# Mutating a nanobody against a clostridial SpoVG family protein

This site posed a mixed chemical problem: greasy helical surface lay among positively charged side chains, next to strands and loops with exposed backbone. A binder had to cover the hydrophobic parts without leaving polar groups unsatisfied. The target was a SpoVG family protein from Clostridia, possibly one domain of it, and the binder was a nanobody.

Target sequence: MRVTKVDVTIPSSGYYLGYVSLVLDNAYTLNGVRITRRADGGLQVLYPHLAEREGKRRQIFAFKPMNPIAHKRIEQAVLSAYKEELRKAGSTSGF

Starting nanobody: QVQLQESGGGLVQAGGSLRLSCAASGSTSTILIVDWDRQAPGKQRELVATILVNGGTNYADSVKGRFTISRDNAKNTVYLQMNSLKPEDTAVYYCNANDFDSSGDWVPYWGQGTQVTVSS

The two are predicted to dock like this:
């Protein structure tokens, strides 16, 4: 399974640092991926959860990698696209 | 490699102001995301403020309305303006930036810290 496209939206405010959609094998769209801050200063890729009933959150992911290789592949693709989107935003802001 | 250097810390009376700086050196790359964190003695490090290269910001509830994070991309420097300082703001303040390392892992880079002491 390959990540074939990553679309990143950088919010202007709020808790999340980025909103992400993925395309897998040029065939499937995965929405609801987010980027947030870890306690150690790094970034975390959050996978989409199934909808909560009556505001209660369940720890059931709609999608998550099942092994370290799959996890790293997605994380690298997401954070590479995030860096590029940030670079584009920096270029339009100046010099 | 990228090095972060904090400055602007010191001793100040309650109600006073300080402006911290975080300067990036040893790289030609623009820093894309910068956090200010702080750590008081015996406490866990806490996030204070975040600024993205596009100007997007976020603040801890404890500092909203008193602290302002800003950046100067030409100088590759991020600032934390701290107003209405309280004794509980006493801490070592650290800046951090995130990027890929040479192995392709996304990692935080930390400065050495600058001490802020607020006397009552």
């Amino acid at each position: 399974m390959r990540v074939t496209k990553v679309d990143v939206t950088i919010p202007s405010s709020g808790y999340y640092l980025g909103y992400v959609s993925l395309v897998l094998d040029n065939a499937y769209t995965l929405n609801g991926v987010r980027i947030t801050r870890r306690a150690d200063g790094g970034l975390q890729v959050l996978y989409p959860h199934l909808a909560e009933r009556e505001g209660k959150r369940r720890q059931i992911f709609a999608f998550k990698p099942m092994n370290p290789i799959a996890h790293k592949r997605i994380e690298q693709a997401v954070l590479s696209a995030y860096k590029e989107e940030l670079r584009k935003a920096g270029s339009t802001s100046g010099f | 490699q990228v090095q972060l250097q904090e400055s602007g810390g010191g001793l100040v009376q309650a109600g006073g102001s300080l402006r911290l700086s975080c300067a990036a050196s040893g790289s030609t790359s623009t820093i894309l995301i910068v956090d200010w964190d702080r750590q008081a003695p015996g406490k866990q490090r806490e996030l204070v403020a975040t600024i993205l290269v596009n100007g997007g910001t976020n603040y801890a509830d404890s500092v909203k309305g008193r602290f302002t994070i800003s950046r100067d991309n030409a100088k590759n420097t991020v600032y934390l303006q701290m107003n209405s300082l309280k004794p509980e703001d006493t801490a070592v303040y650290y800046c951090n930036a995130n990027d890929f390392d040479s192995s392709g892992d996304w990692v935080p880079y930390w400065g050495q810290g600058t001490q802020v002491t607020v006397s009552s």

All structures were computed, and each effect on binding was a prediction from the modelled interface, not a measurement. Numbering runs sequentially along each chain, without an antibody scheme. Every trial mutated the incumbent, the best design up to that point.

## Trial 1: isoleucine 31 to phenylalanine, leucine 32 to tyrosine, asparagine 58 to methionine

In the binder's CDR1, Ile31 had no stable contact, while Leu32 lay against target Lys83, Leu86 and Arg87. Asn58 in CDR2 grazed target Gly14 and Tyr15. With these mutations, predicted affinity climbed, and all three were carried forward.

Phe31 remained unengaged, Tyr32 kept Leu86 and Arg87, and Met58 settled against Pro11, Gly14 and Tyr15. The pose shifted: binder Asn54 gained a hydrogen bond to target Ile10's backbone, binder Asn98 switched from the Gly41 backbone to Arg37, and binder Asp37 and Asp99 lost salt bridges. Flexible, nonpolar methionine plausibly suited the loop, but no mutation could be credited individually.

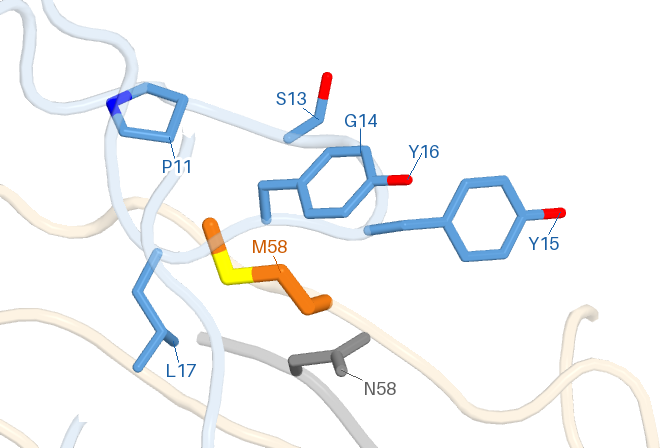
Asparagine 58 to methionine by target Pro11, Gly14 and Tyr15, with the old side chain gray, the new one orange and target residues blue. Only one of the repeated predictions is pictured each time, with dashes for its possible hydrogen bonds; the discussion ignores those that don't recur across predictions.

## Trial 2: tyrosine 59 to serine

The binder's Tyr59, in CDR2, only brushed target Gly14. The serine variant looked like a much worse binder than the incumbent in the prediction, with no reliable pose. So slight a contact did not explain this; perhaps the ring supported the nanobody's own structure.

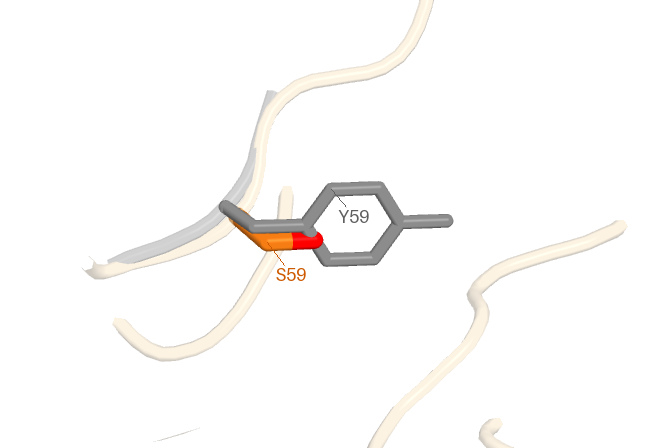
Tyrosine 59 to serine, overlaid on the earlier pose, with no target residue close enough to draw.

## Trial 3: tyrosine 32 to arginine

The binder's Tyr32 rested on Leu86 and Arg87 of the target helix. The computed consequence of arginine was greatly weakened binding, and its placement was uncertain. A positive charge beside Arg87 probably served worse than an uncharged side chain covering Leu86.

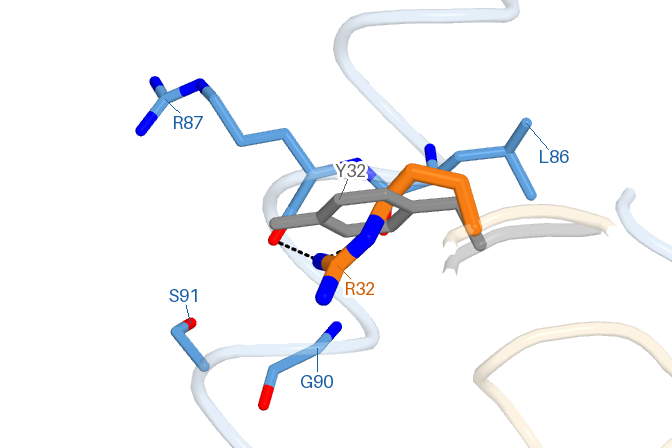
Tyrosine 32 to arginine near target Leu86 and Arg87.

## Trial 4: asparagine 98 to histidine

Asn98, in the binder's CDR3, hydrogen-bonded to target Arg37. Modelling placed the histidine variant far below the incumbent, without a trustworthy pose. The bulkier ring may have been unable to meet the arginine as the small amide had.

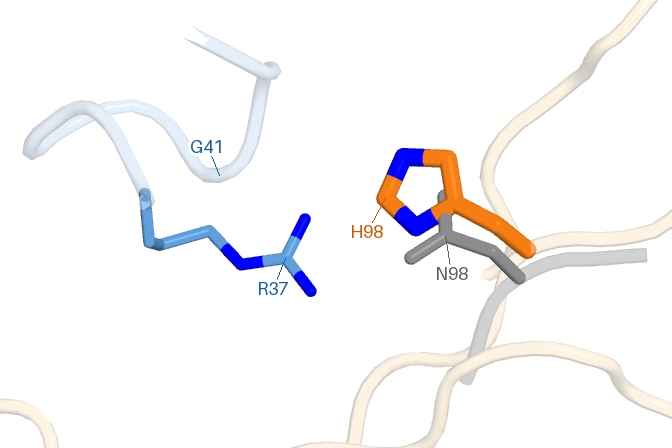
Asparagine 98 to histidine near target Arg37 and Gly41.

## Trial 5: tyrosine 32 to asparagine, isoleucine 33 to asparagine, glycine 104 to isoleucine

In CDR1, Tyr32 touched target Leu86 and Arg87, and Ile33 touched Arg37 and Leu86. CDR3's Gly104 skimmed Arg87. Predicted affinity fell steeply, and no dependable pose emerged. Stripping hydrophobic cover from Leu86 was a plausible cause, though losing the flexible glycine could also have mattered.

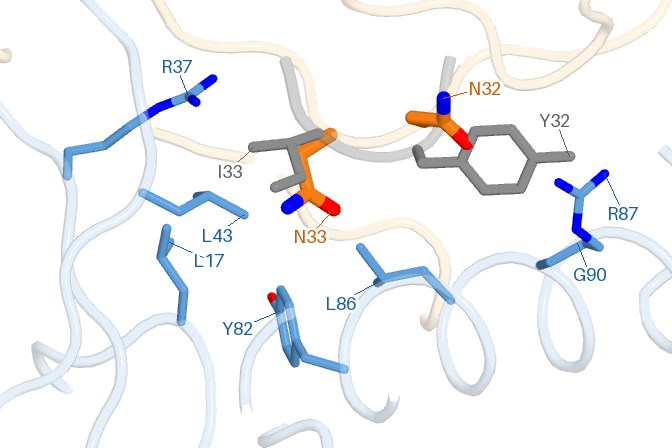
Tyrosine 32 and isoleucine 33 to asparagine, overlaid on the earlier pose near target Arg37, Leu86 and Arg87.

## Trial 6: proline 108 to arginine

The binder's Pro108, in CDR3, had no lasting target contact in the incumbent. The arginine variant looked like a far better binder in the model and became the incumbent.

Arg108 lay against target Gly41 and hydrogen-bonded to its backbone. Reaching this exposed spot apparently outweighed the cost of bringing a like charge close to target Arg37.

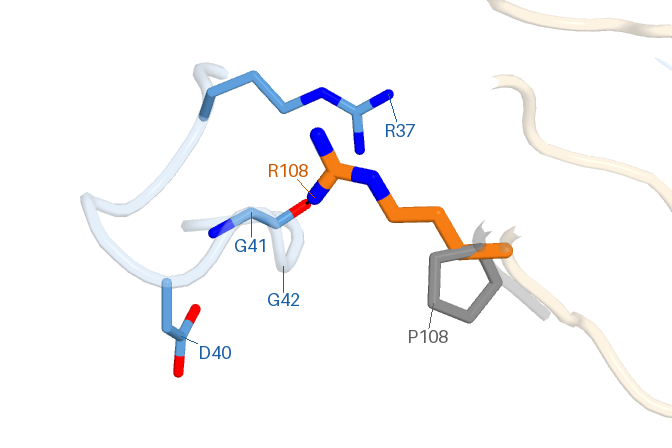
Proline 108 to arginine near target Arg37, Asp40 and Gly41.

## Trial 7: tryptophan 106 to aspartate

Trp106, in the binder's CDR3, covered target Leu43, Lys83 and Leu86. The predicted consequence of aspartate was severely weakened binding, with no convincing pose. Even with a lysine nearby, a small carboxylate probably could not replace a broad ring over two leucines.

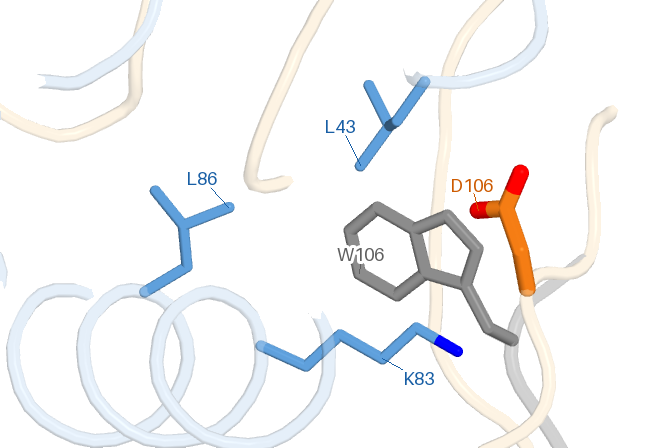
Tryptophan 106 to aspartate by target Leu43, Lys83 and Leu86.

## Trial 8: serine 29 to glycine

The binder's Ser29, in CDR1, made no persistent target contact. The calculation placed glycine about level with the incumbent, so serine stayed. Gly29 made no stable contact either, consistent with a position outside the interface.

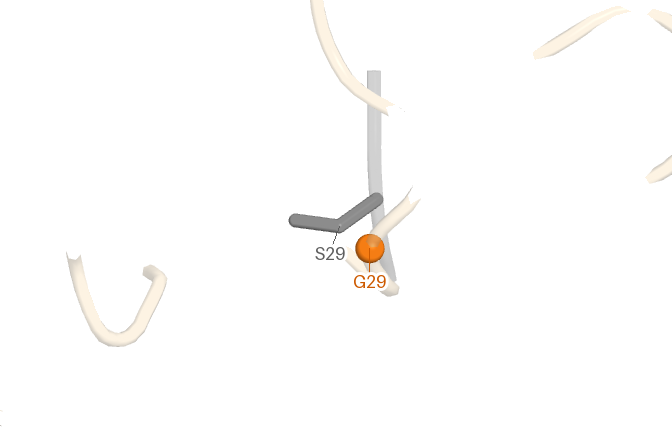
Serine 29 to glycine, with no target residue near enough to show.

## Trial 9: glycine 56 to valine

Gly56, in the binder's CDR2, lightly touched target Pro11 and Ser12. With valine, expected affinity dropped sharply and the pose was unresolved. A side chain may have disturbed the fit between the two loops, or CDR2 may have needed a backbone shape that favors glycine.

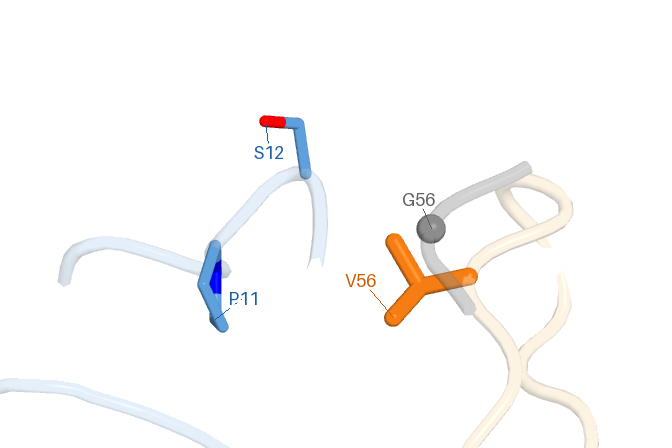
Glycine 56 to valine beside target Pro11 and Ser12.

## Trial 10: arginine 108 to glycine

The binder's Arg108 sat near target Arg37, touching Gly41 and bonding to its backbone. The glycine variant was predicted to be a much worse binder and had no credible pose. Removing the charge repulsion evidently did not compensate for losing the side chain, and the loop may also have loosened.

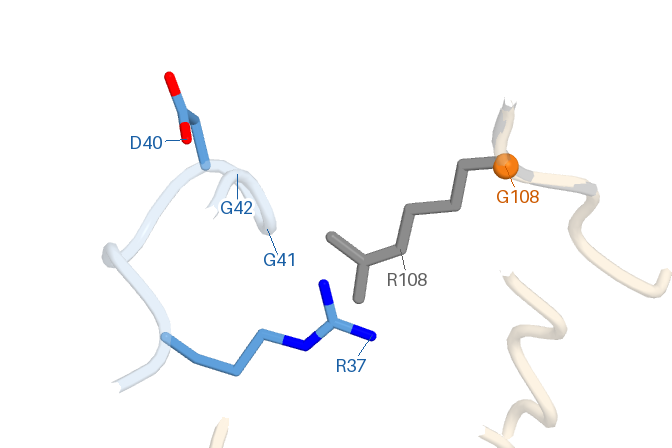
Arginine 108 to glycine, overlaid on the earlier pose near target Arg37 and Gly41.

## Trial 11: arginine 108 to asparagine

This mutation replaced the same binder arginine, which contacted target Gly41, with a shorter, neutral hydrogen-bond donor. The modelled consequence was greatly weakened binding, again without a reliable pose. Asparagine probably lacked the reach, although contacts did not explain why proline had supported a pose while glycine and asparagine did not.

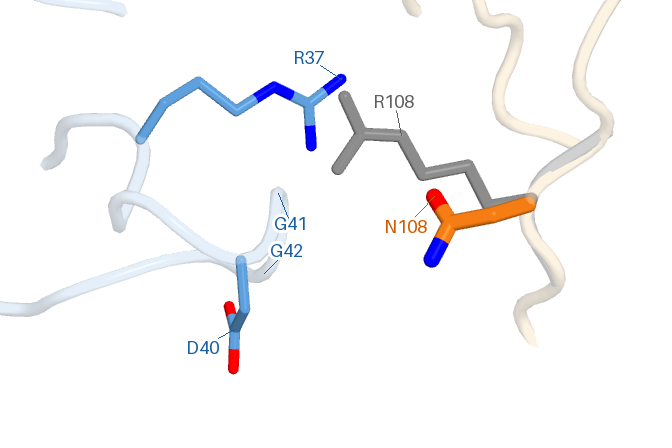
Arginine 108 to asparagine, overlaid on the earlier pose near target Arg37 and Gly41.

## Trial 12: asparagine 98 to aspartate

The binder's Asn98 still hydrogen-bonded to target Arg37. The prediction placed aspartate above the incumbent, and the mutation was kept.

Asp98 formed a salt bridge with Arg37, adding complementary charge in almost the same shape and perhaps offsetting the nearby binder Arg108. Binder Trp110 gained contact with target Gly41. Arg108 lost its backbone hydrogen bond there, suggesting that this bond was not its whole contribution.

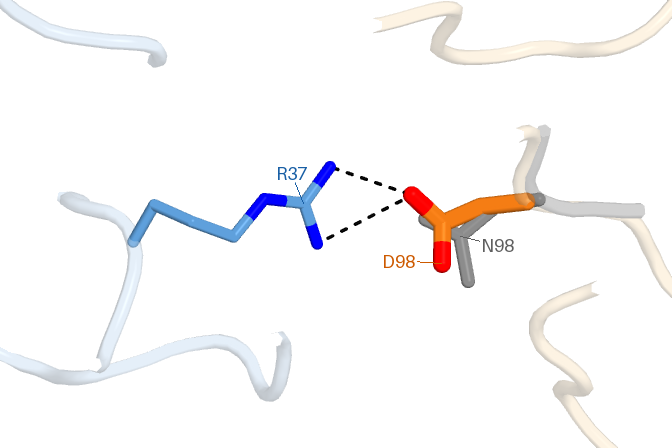
Asparagine 98 to aspartate beside target Arg37.

## Trial 13: glycine 56 to serine, methionine 58 to histidine, tryptophan 106 to aspartate

On the binder, Gly56 grazed target Pro11 and Ser12, Met58 lay along Pro11, Ser13, Gly14 and Tyr15, and Trp106 covered Leu43, Lys83 and Leu86. Computed affinity plunged, leaving no dependable pose. Asp106 alone had done similar damage, so little could be learned about the other two mutations.

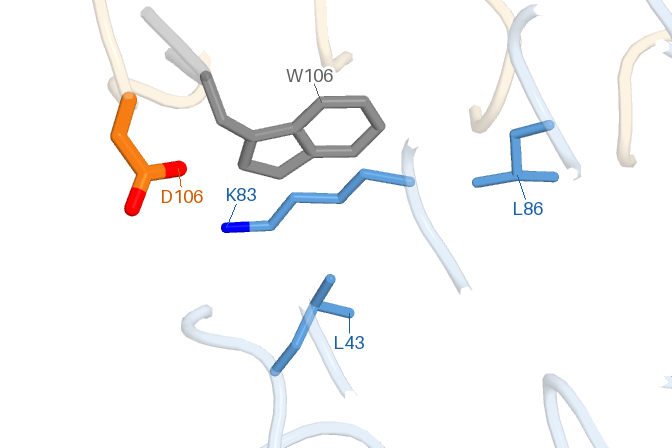
Tryptophan 106 to aspartate, overlaid on the earlier pose by target Leu43, Lys83 and Leu86.

## Trial 14: aspartate 98 to tyrosine

The binder's Asp98 was salt-bridged to target Arg37. The tyrosine variant looked like a far worse binder in the model.

Tyr98 hydrogen-bonded to the target's Gly41 backbone instead. Binder Leu47 and Thr50 picked up Arg37, but Val53 lost target Gly90, and Met58 lost Pro11 and Ser13. Together with histidine, this suggested that the position needed a compact partner for Arg37.

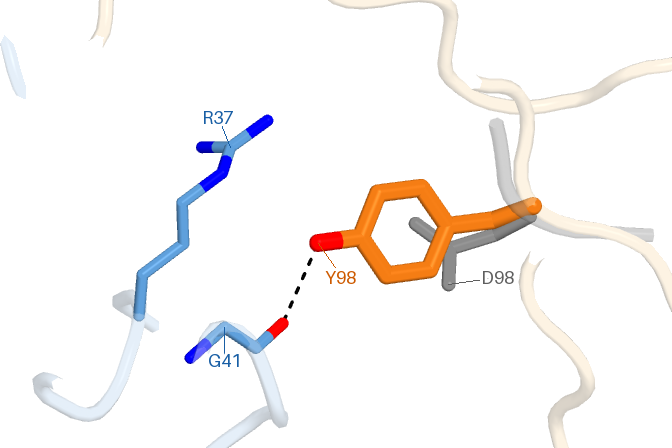
Aspartate 98 to tyrosine near target Arg37 and Gly41.

## Trial 15: tyrosine 32 to phenylalanine, asparagine 54 to histidine, glycine 56 to leucine

The binder's Tyr32 lay on target Leu86 and Arg87. In CDR2, Asn54 hydrogen-bonded to the Ile10 and Pro11 backbone, and Gly56 skimmed Pro11 and Ser12. The predicted consequence was drastically weakened binding, with an uncertain pose. The earlier valine result made Leu56 a suspect, but the three effects could not be separated.

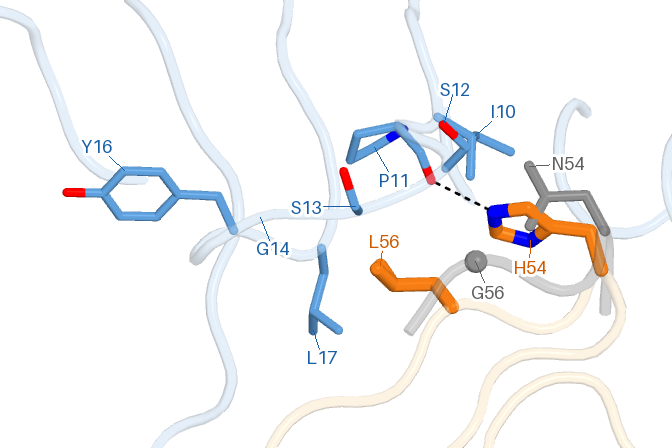
Asparagine 54 to histidine and glycine 56 to leucine near target Ile10, Pro11 and Ser12.

## Trial 16: glycine 56 to asparagine

Here the binder's Gly56, just touching target Pro11 and Ser12, was mutated alone. Modelling placed asparagine far below the incumbent.

Asn56 contacted both residues and hydrogen-bonded to Pro11's backbone. However, binder Leu52 lost Pro11, Asn54 lost its bond to Ile10, and Thr57 lost its backbone pairing with Ser12. As suspected for valine, a side chain here seemed to disrupt the fit of its neighbors.

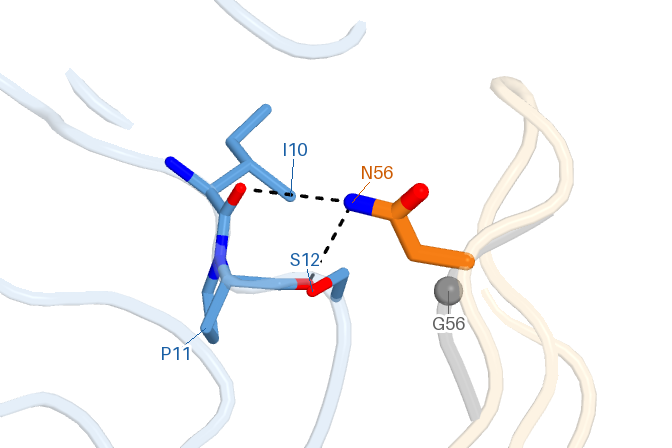
Glycine 56 to asparagine by target Ile10, Pro11 and Ser12.

## What this target wants from a binder

The best design came from trial 12 and carried Phe31, Tyr32, Met58, Asp98 and Arg108. It was predicted to bind far better than the starting nanobody, with a confidently modelled interface.

Final nanobody: QVQLQESGGGLVQAGGSLRLSCAASGSTSTFYIVDWDRQAPGKQRELVATILVNGGTMYADSVKGRFTISRDNAKNTVYLQMNSLKPEDTAVYYCNADDFDSSGDWVRYWGQGTQVTVSS

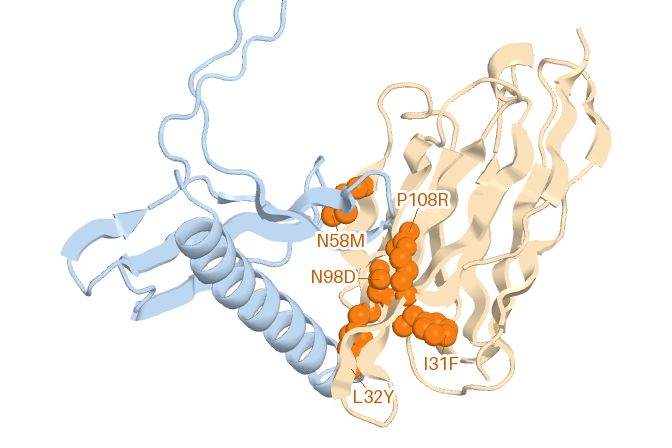
The final complex, with the target pale blue, the binder pale orange and side chains that differ from the start as orange spheres.

The predictions favored hydrophobic and aromatic cover around target Leu43 and Leu86, supplied by binder Tyr32, Ile33, Val53 and Trp106. Target Arg37 suited short acids, with salt bridges from binder Asp35 and Asp98. Near target Gly41, the long arginine at binder position 108 did best among the residues tried, despite its charge.

Along the target loop from Ile10 to Tyr15, the favored arrangement combined backbone hydrogen bonds from binder Asn54 and Thr57 with packing from Met58, leaving position 56 as glycine.

On the binder, the predictions argued against arginine at 32, serine at 59, rings at 98, aspartate at 106, glycine or asparagine at 108, and added bulk at 56. A new hydrogen bond was not enough when established contacts were lost to make it.